# A nanobody's interface with a clostridial poly(A) polymerase

The starting design is a 123-residue nanobody that sits against helices, strands and loops of a poly(A) polymerase from Clostridia, possibly just one domain of it. All structures and binding outcomes here are computed, not measured.

Target sequence: MKLKKDANLPDFLRTVAQCKDDVYFKTTQGDVLNLKSELSKYIFLAAAASPMDSFLPLGYIECTGKEDEELLNEYICQM

Starting binder: QVQLVESGGGLAKPGGSLRLSCVATGTGFTILVSGWYRQAPGKDRELVAEINSEGITNYADSVKGRFTISRDDAKNAVYLQMSDLKSEDTAVYYCNIQISYYDSGRRRYRQYWGQGTRVTVSS

Backbone model:
Amino acid sequence: MKLKKDANLPDFLRTVAQCKDDVYFKTTQGDVLNLKSELSKYIFLAAAASPMDSFLPLGYIECTGKEDEELLNEYICQM
Amino acid sequence: QVQLVESGGGLAKPGGSLRLSCVATGTGFTILVSGWYRQAPGKDRELVAEINSEGITNYADSVKGRFTISRDDAKNAVYLQMSDLKSEDTAVYYCNIQISYYDSGRRRYRQYWGQGTRVTVSS
């Protein structure tokens, strides 16, 4: 699942906190961050803001729970 | 490349104490966030405590005031001091370490889980 390019990242992370299962941000370069970790949210935001890092364009959201996918749908690019 | 060695679990009585240890092996990485999670039978795994490289901590409400997380960067270790143990603390406890390292001039992020250590609190 790809994040919308203009997604409000702090609002997205607040919604992730409501998910029941783990929510990962992964990249095609093998990065993995567990966005359910409160302290990892700062890492995610810092990495997303870095101009030297193609972090968000290479990345996707991986939910382990189907109900959580529905909760996050408003932040996800449509096919 | 990173392996976690967990220890310190076991049996305790209510009101007792245990200290969990988790040591990460390997070199060439920076530990960003270390934490402990637990899973009781029939329940989802939940965060217990976490600590970042600046010493900022986060605790589950159910353990605040009873558990203390700490880290020792020289040993690549994270510790959970559990005090005033209750039967509700019975679970398998998992160490989680989130790291960064550089690969081809770019920062990469990984996480690792321990295999779990059982803590049982019973009268």

Numbering runs sequentially along each chain, without an antibody scheme. In the binder's CDR1, L32 and V33 rest on target I43 and L39, respectively. In CDR2, E50 hydrogen-bonds to target S37 and the backbone of target E38 and L39, where a helix begins. CDR3 follows the target strand from G30 to L33. There, binder Y109 makes backbone hydrogen bonds with target D31 and V32 and lies against target D31, L33, I43, A47 and F55.

Each round mutates the parent sequence, the best binder so far.

## The helix start and the neighbouring strand

Problem 1: What follows from E to M at position 50 and R to H at position 108?

Solution: The variant is expected to be a much weaker binder, and it cannot be placed reliably. Methionine lacks E50's hydrogen-bonding carboxylate, while histidine may not reach target Q29 as R108 does. Either loss could matter.

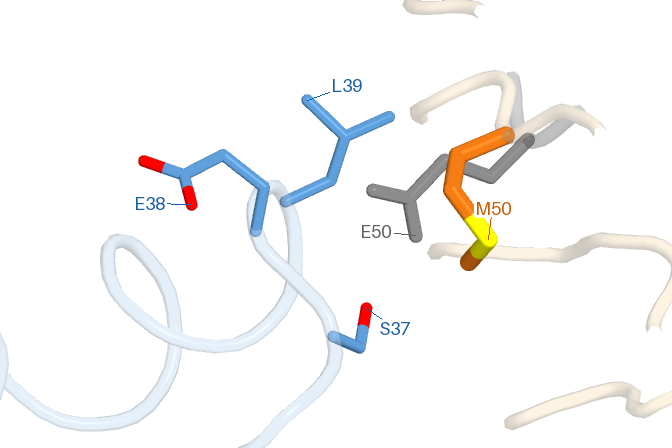
E to M at position 50, overlaid on the parent pose, with the old side chain gray, the new one orange, and target S37, E38 and L39 blue. Throughout, dashed lines are the polar contacts of just the one model drawn; only those that persist from model to model count as bonds in the text.

Problem 2: What about V to Y at position 33 with Y to G at position 109?

Solution: The calculation strongly disfavors the pair, and the pose is uncertain. Glycine removes the ring that spans the target's strand and helices, and tyrosine may crowd target L39, where valine fits.

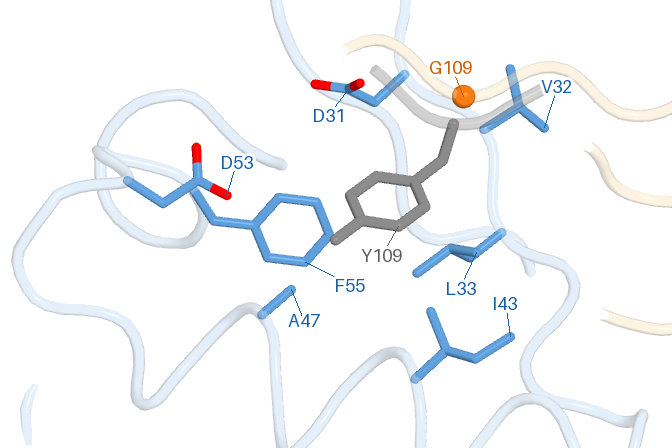
Y to G at position 109, overlaid on the parent pose beside target L33, I43, A47 and F55.

Problem 3: How do Y to S at position 109 and R to L at position 110 fare?

Solution: They come out behind in the prediction, with no dependable pose. Serine is probably too small to replace the ring, and leucine's side chain cannot reproduce arginine's hydrogen bond to the target G30 backbone.

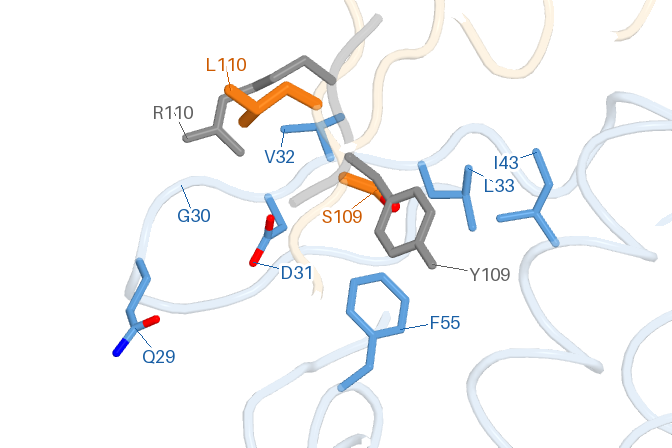
Y to S at position 109 and R to L at position 110, near target G30, D31, L33 and F55.

Problem 4: What happens with E to R at position 50 and R to Y at position 106?

Solution: Weaker binding is expected, and the new contacts are uncertain. A positive charge probably suits the start of the target helix poorly. Binder R106's hydrogen bond to the target M52 backbone may also be lost.

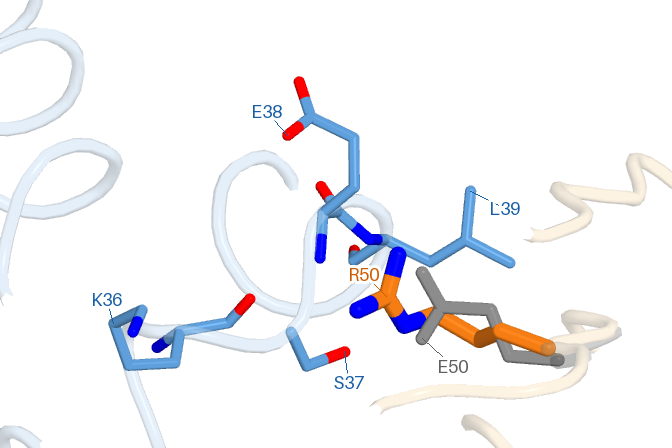
E to R at position 50, overlaid on the parent pose beside target K36 through L39.

## The hydrophobic patch and its surroundings

Problem 5: What comes of L to V at position 32 and Y to R at position 109?

Solution: This variant falls far behind in the prediction and has no trustworthy placement. Valine shortens the side chain touching target I43, while arginine would bring charge into the largely nonpolar site of binder Y109, a plausible penalty.

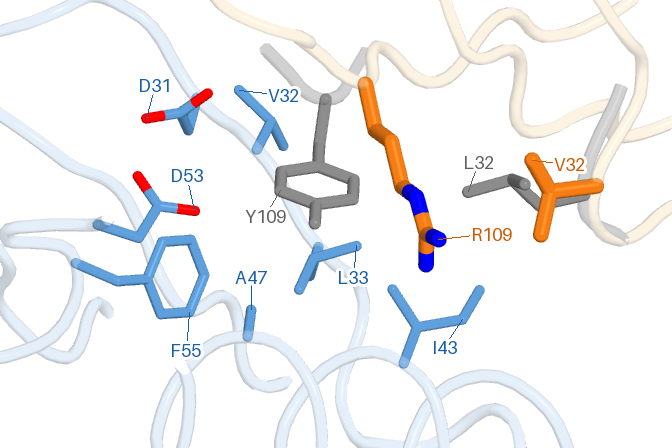
Y to R at position 109 and L to V at position 32, overlaid on the parent pose near target L33, I43 and F55.

Problem 6: How does CDR3 respond to I to L at position 99 and R to Q at position 110?

Solution: The pair is favored by the calculation and becomes the parent sequence. Position 99 has no persistent target contact before or after. Position 110 exchanges its contacts with target G30 for packing against target V32. Elsewhere, binder Q98 gains a hydrogen bond to the target N34 backbone, and target Y24 gains packing from binder Q111 and a hydrogen bond from binder W113. The loop may be settling better along the strand, though neither mutation can be credited alone.

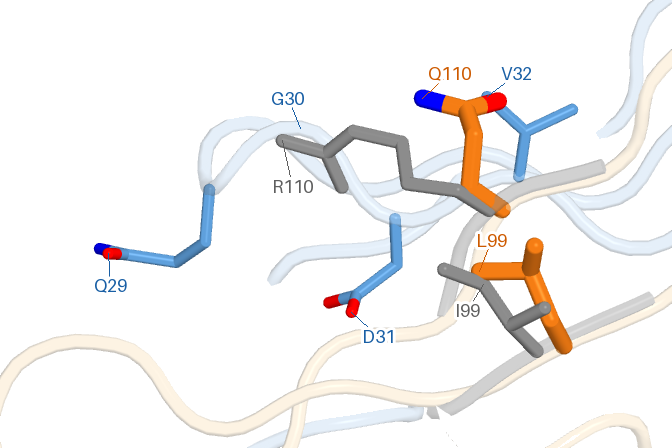
R to Q at position 110 and I to L at position 99, with target Q29 through V32.

Problem 7: What does E to Y at position 50 do alone?

Solution: It is expected to give a much weaker binder. The parent's glutamate hydrogen-bonds to target S37, E38 and L39, whereas tyrosine yields no reliable pose. Helix starts expose backbone NH groups, which a compact carboxylate probably satisfies better than a bulky phenol.

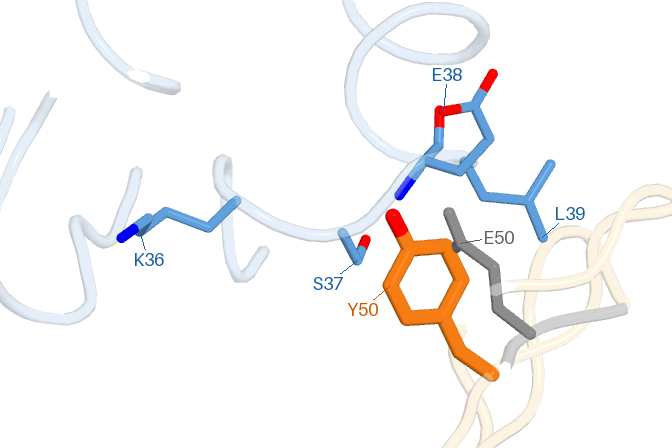
E to Y at position 50, beside target K36 through L39.

Problem 8: What is the effect of V to I at position 33 with Q to G at position 111?

Solution: The calculation disfavors it. Isoleucine keeps target L39 and also reaches target S40 and I43, but glycine gives up target Y24 and only grazes target V32. That loss, or a looser backbone, may outweigh the added packing, although isoleucine could itself be a poor fit.

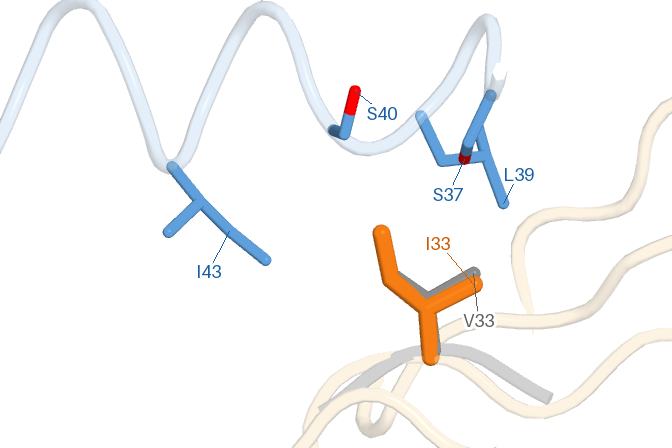
V to I at position 33, with target S37, L39, S40 and I43.

Problem 9: Where do E to F at position 50 and R to F at position 106 lead?

Solution: The pair comes out far behind in the prediction, its placement unresolved. In this parent, binder R106 only brushes target Q29 and S54. The likelier cause is position 50, where phenylalanine cannot replace glutamate's hydrogen bonds.

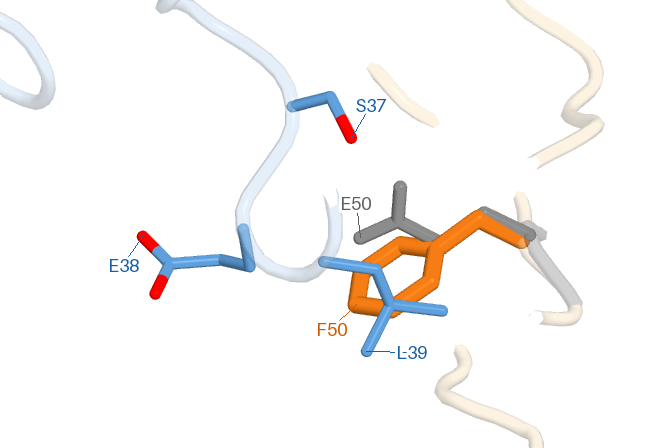
E to F at position 50, overlaid on the parent pose beside target S37, E38 and L39.

Problem 10: How about V to G at position 33 and Y to L at position 109?

Solution: Much weaker binding is predicted, without a credible pose. Leucine is hydrophobic but may not cover target L33, I43, A47 and F55 as a flat ring does. Glycine also removes the side chain touching target L39, so the effects cannot be separated.

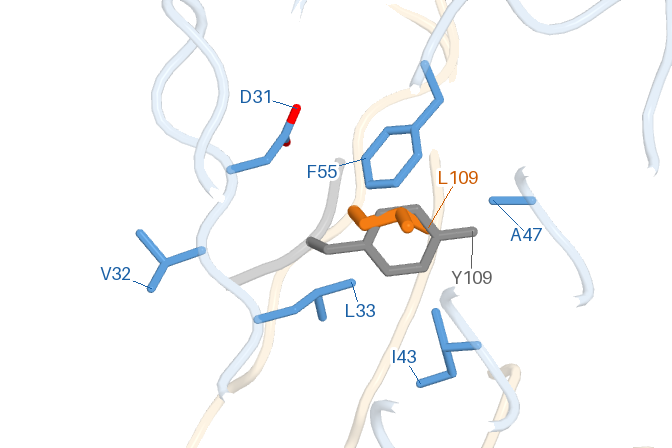
Y to L at position 109, among target L33, I43, A47 and F55.

## The strand edge and the helix face

Problem 11: Does Q to L at position 111 make a difference?

Solution: The prediction is about level, so the parent sequence stays. Leucine retains glutamine's packing against target Y24 and V32 and adds target N34. The glutamine amide seems dispensable, and the extra contact brings no evident benefit.

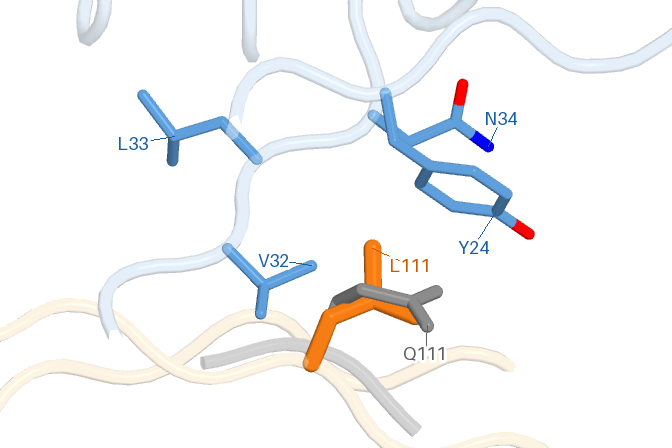
Q to L at position 111, with target Y24, V32 and N34.

Problem 12: What results from E to H at position 50?

Solution: It is heavily disfavored by the calculation, and no clear pose emerges. Histidine can form hydrogen bonds, but its ring probably lacks the charge and geometry that let glutamate engage target S37 and the adjoining backbone together.

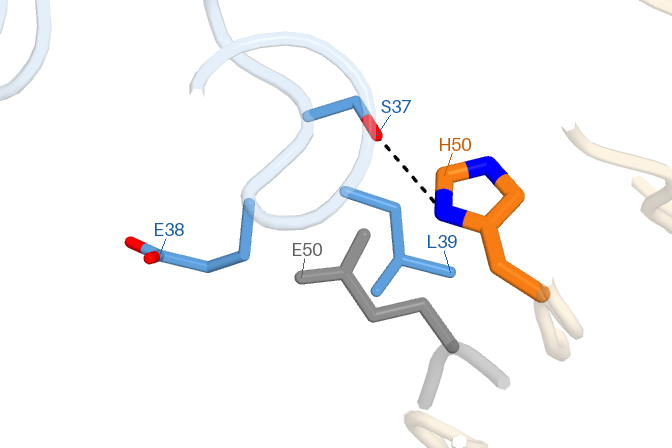
E to H at position 50, beside target S37, E38 and L39.

Problem 13: What do L to A at position 32 and I to P at position 56 bring?

Solution: The variant is expected to be a weaker binder. Alanine still touches target I43, and CDR2 position 56 still only skims target L39, so the contacts do not explain the result. A smaller packing surface or proline's backbone constraint might contribute.

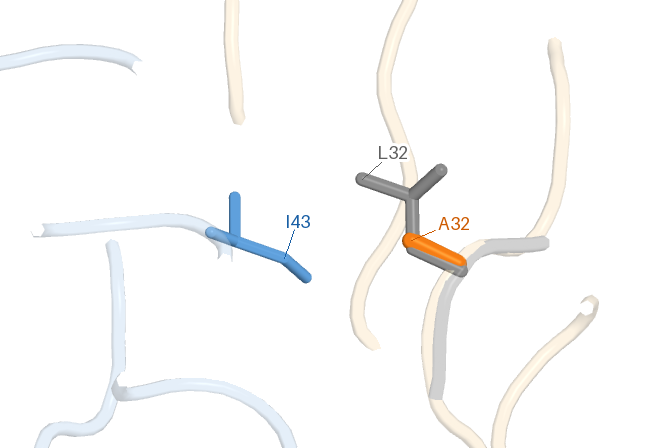
L to A at position 32, next to target I43.

Problem 14: How does a charge reversal, R to E at position 108, fare?

Solution: The calculation rates it about the same, and it is not kept. Arginine's hydrogen bond to target Q29 and salt bridge to target D31 give way to a negative charge near that aspartate. Meanwhile, binder Y37 and N96 gain hydrogen bonds to target N34, and binder N58 meets target E38, which may compensate.

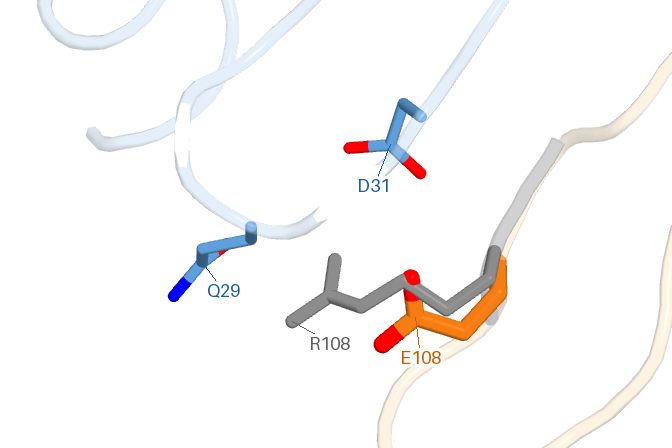
R to E at position 108, with target Q29 and D31.

Problem 15: What happens with Q to V at position 98?

Solution: It comes out behind in the prediction. Valine loses the hydrogen bond to the target N34 backbone and makes only glancing contact with target L33, S40 and I43. Binder Q111 and W113 also lose target Y24, suggesting that Q98 helps position the far end of CDR3.

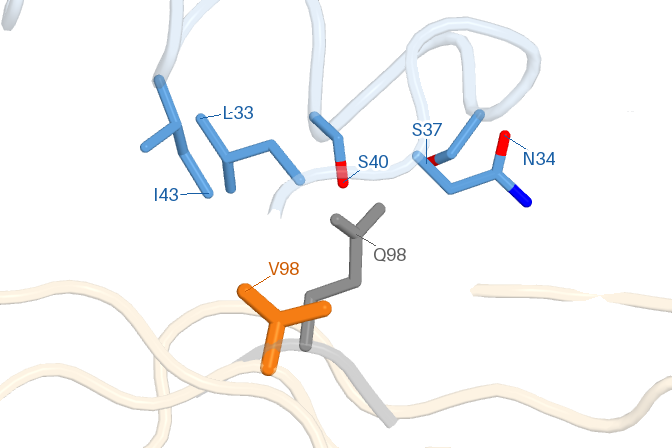
Q to V at position 98, near target L33, N34, S40 and I43.

Problem 16: What follows from Q to N at position 111?

Solution: The variant is expected to be a much stronger binder and becomes the parent sequence. Asparagine, one methylene shorter, keeps target V32 but no longer lies against target Y24. Binder Y37 and N96 gain hydrogen bonds to target N34, and binder Q98 gains one to the target V32 backbone. A shorter side chain that still packs, as glycine cannot, may let these groups approach the strand.

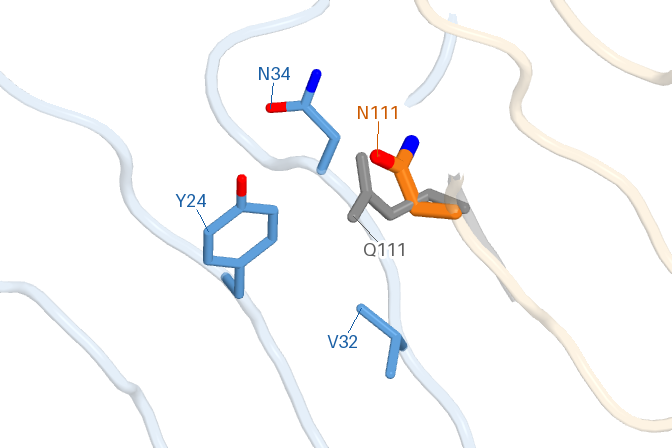
Q to N at position 111, with target Y24, V32 and N34.

Problem 17: What about L to D at position 32 with S to D at position 104?

Solution: The pair comes out ahead in the prediction and is carried forward. Aspartate at position 32 still touches target I43, CDR3 position 104 has no lasting target contact either way, and binder N58 gains packing against target L39. These contacts explain little, and neither mutation is tested alone.

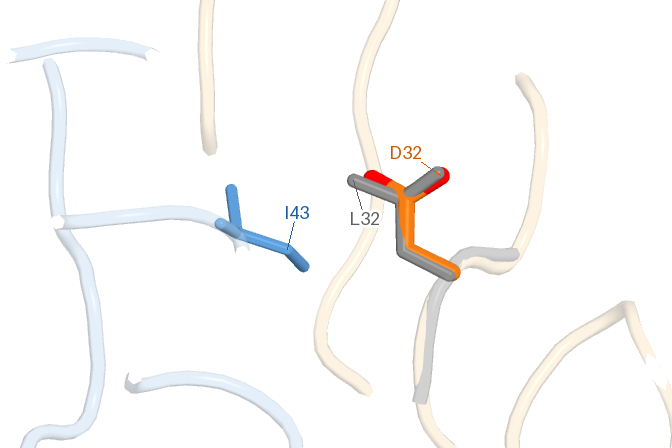
L to D at position 32, next to target I43.

## The whole interface

The best design combines the mutations of rounds 6, 16 and 17, giving binder D32, L99, D104, Q110 and N111. It is predicted to bind much more strongly than the start, with a confidently modelled interface.

Final binder: QVQLVESGGGLAKPGGSLRLSCVATGTGFTIDVSGWYRQAPGKDRELVAEINSEGITNYADSVKGRFTISRDDAKNAVYLQMSDLKSEDTAVYYCNIQLSYYDDGRRRYQNYWGQGTRVTVSS

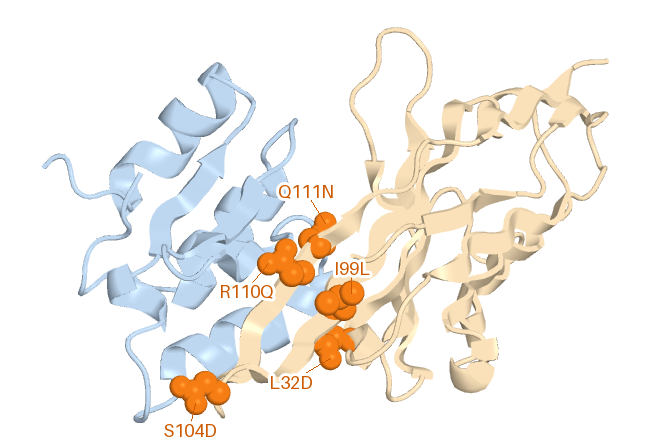
The final complex, with the target pale blue, the binder pale orange and the changed side chains as orange spheres.

The predictions favor glutamate at binder position 50, facing target S37 through L39. Every variant replacing it falls behind, including two single mutations. They also favor keeping binder Y109 against target L33, I43, A47 and F55, and binder V33 against target L39, although both are only ever changed alongside another position.

Along the target strand, the calculation prefers hydrogen-bonding side chains: binder Q98 for the backbone of target V32 and N34, and binder Y37 and N96 for target N34. Nearby, binder W113 bonds to target Y24. At binder position 111, the short amide of asparagine does better than glutamine or leucine. Binder position 108 tolerates either charge, while D32 with D104, and L99 with Q110, are supported only as pairs.

The predictions argue against aromatic, nonpolar or positive side chains at binder position 50, against removing the ring at 109, and against trading the amide at 98 for a small hydrophobic group.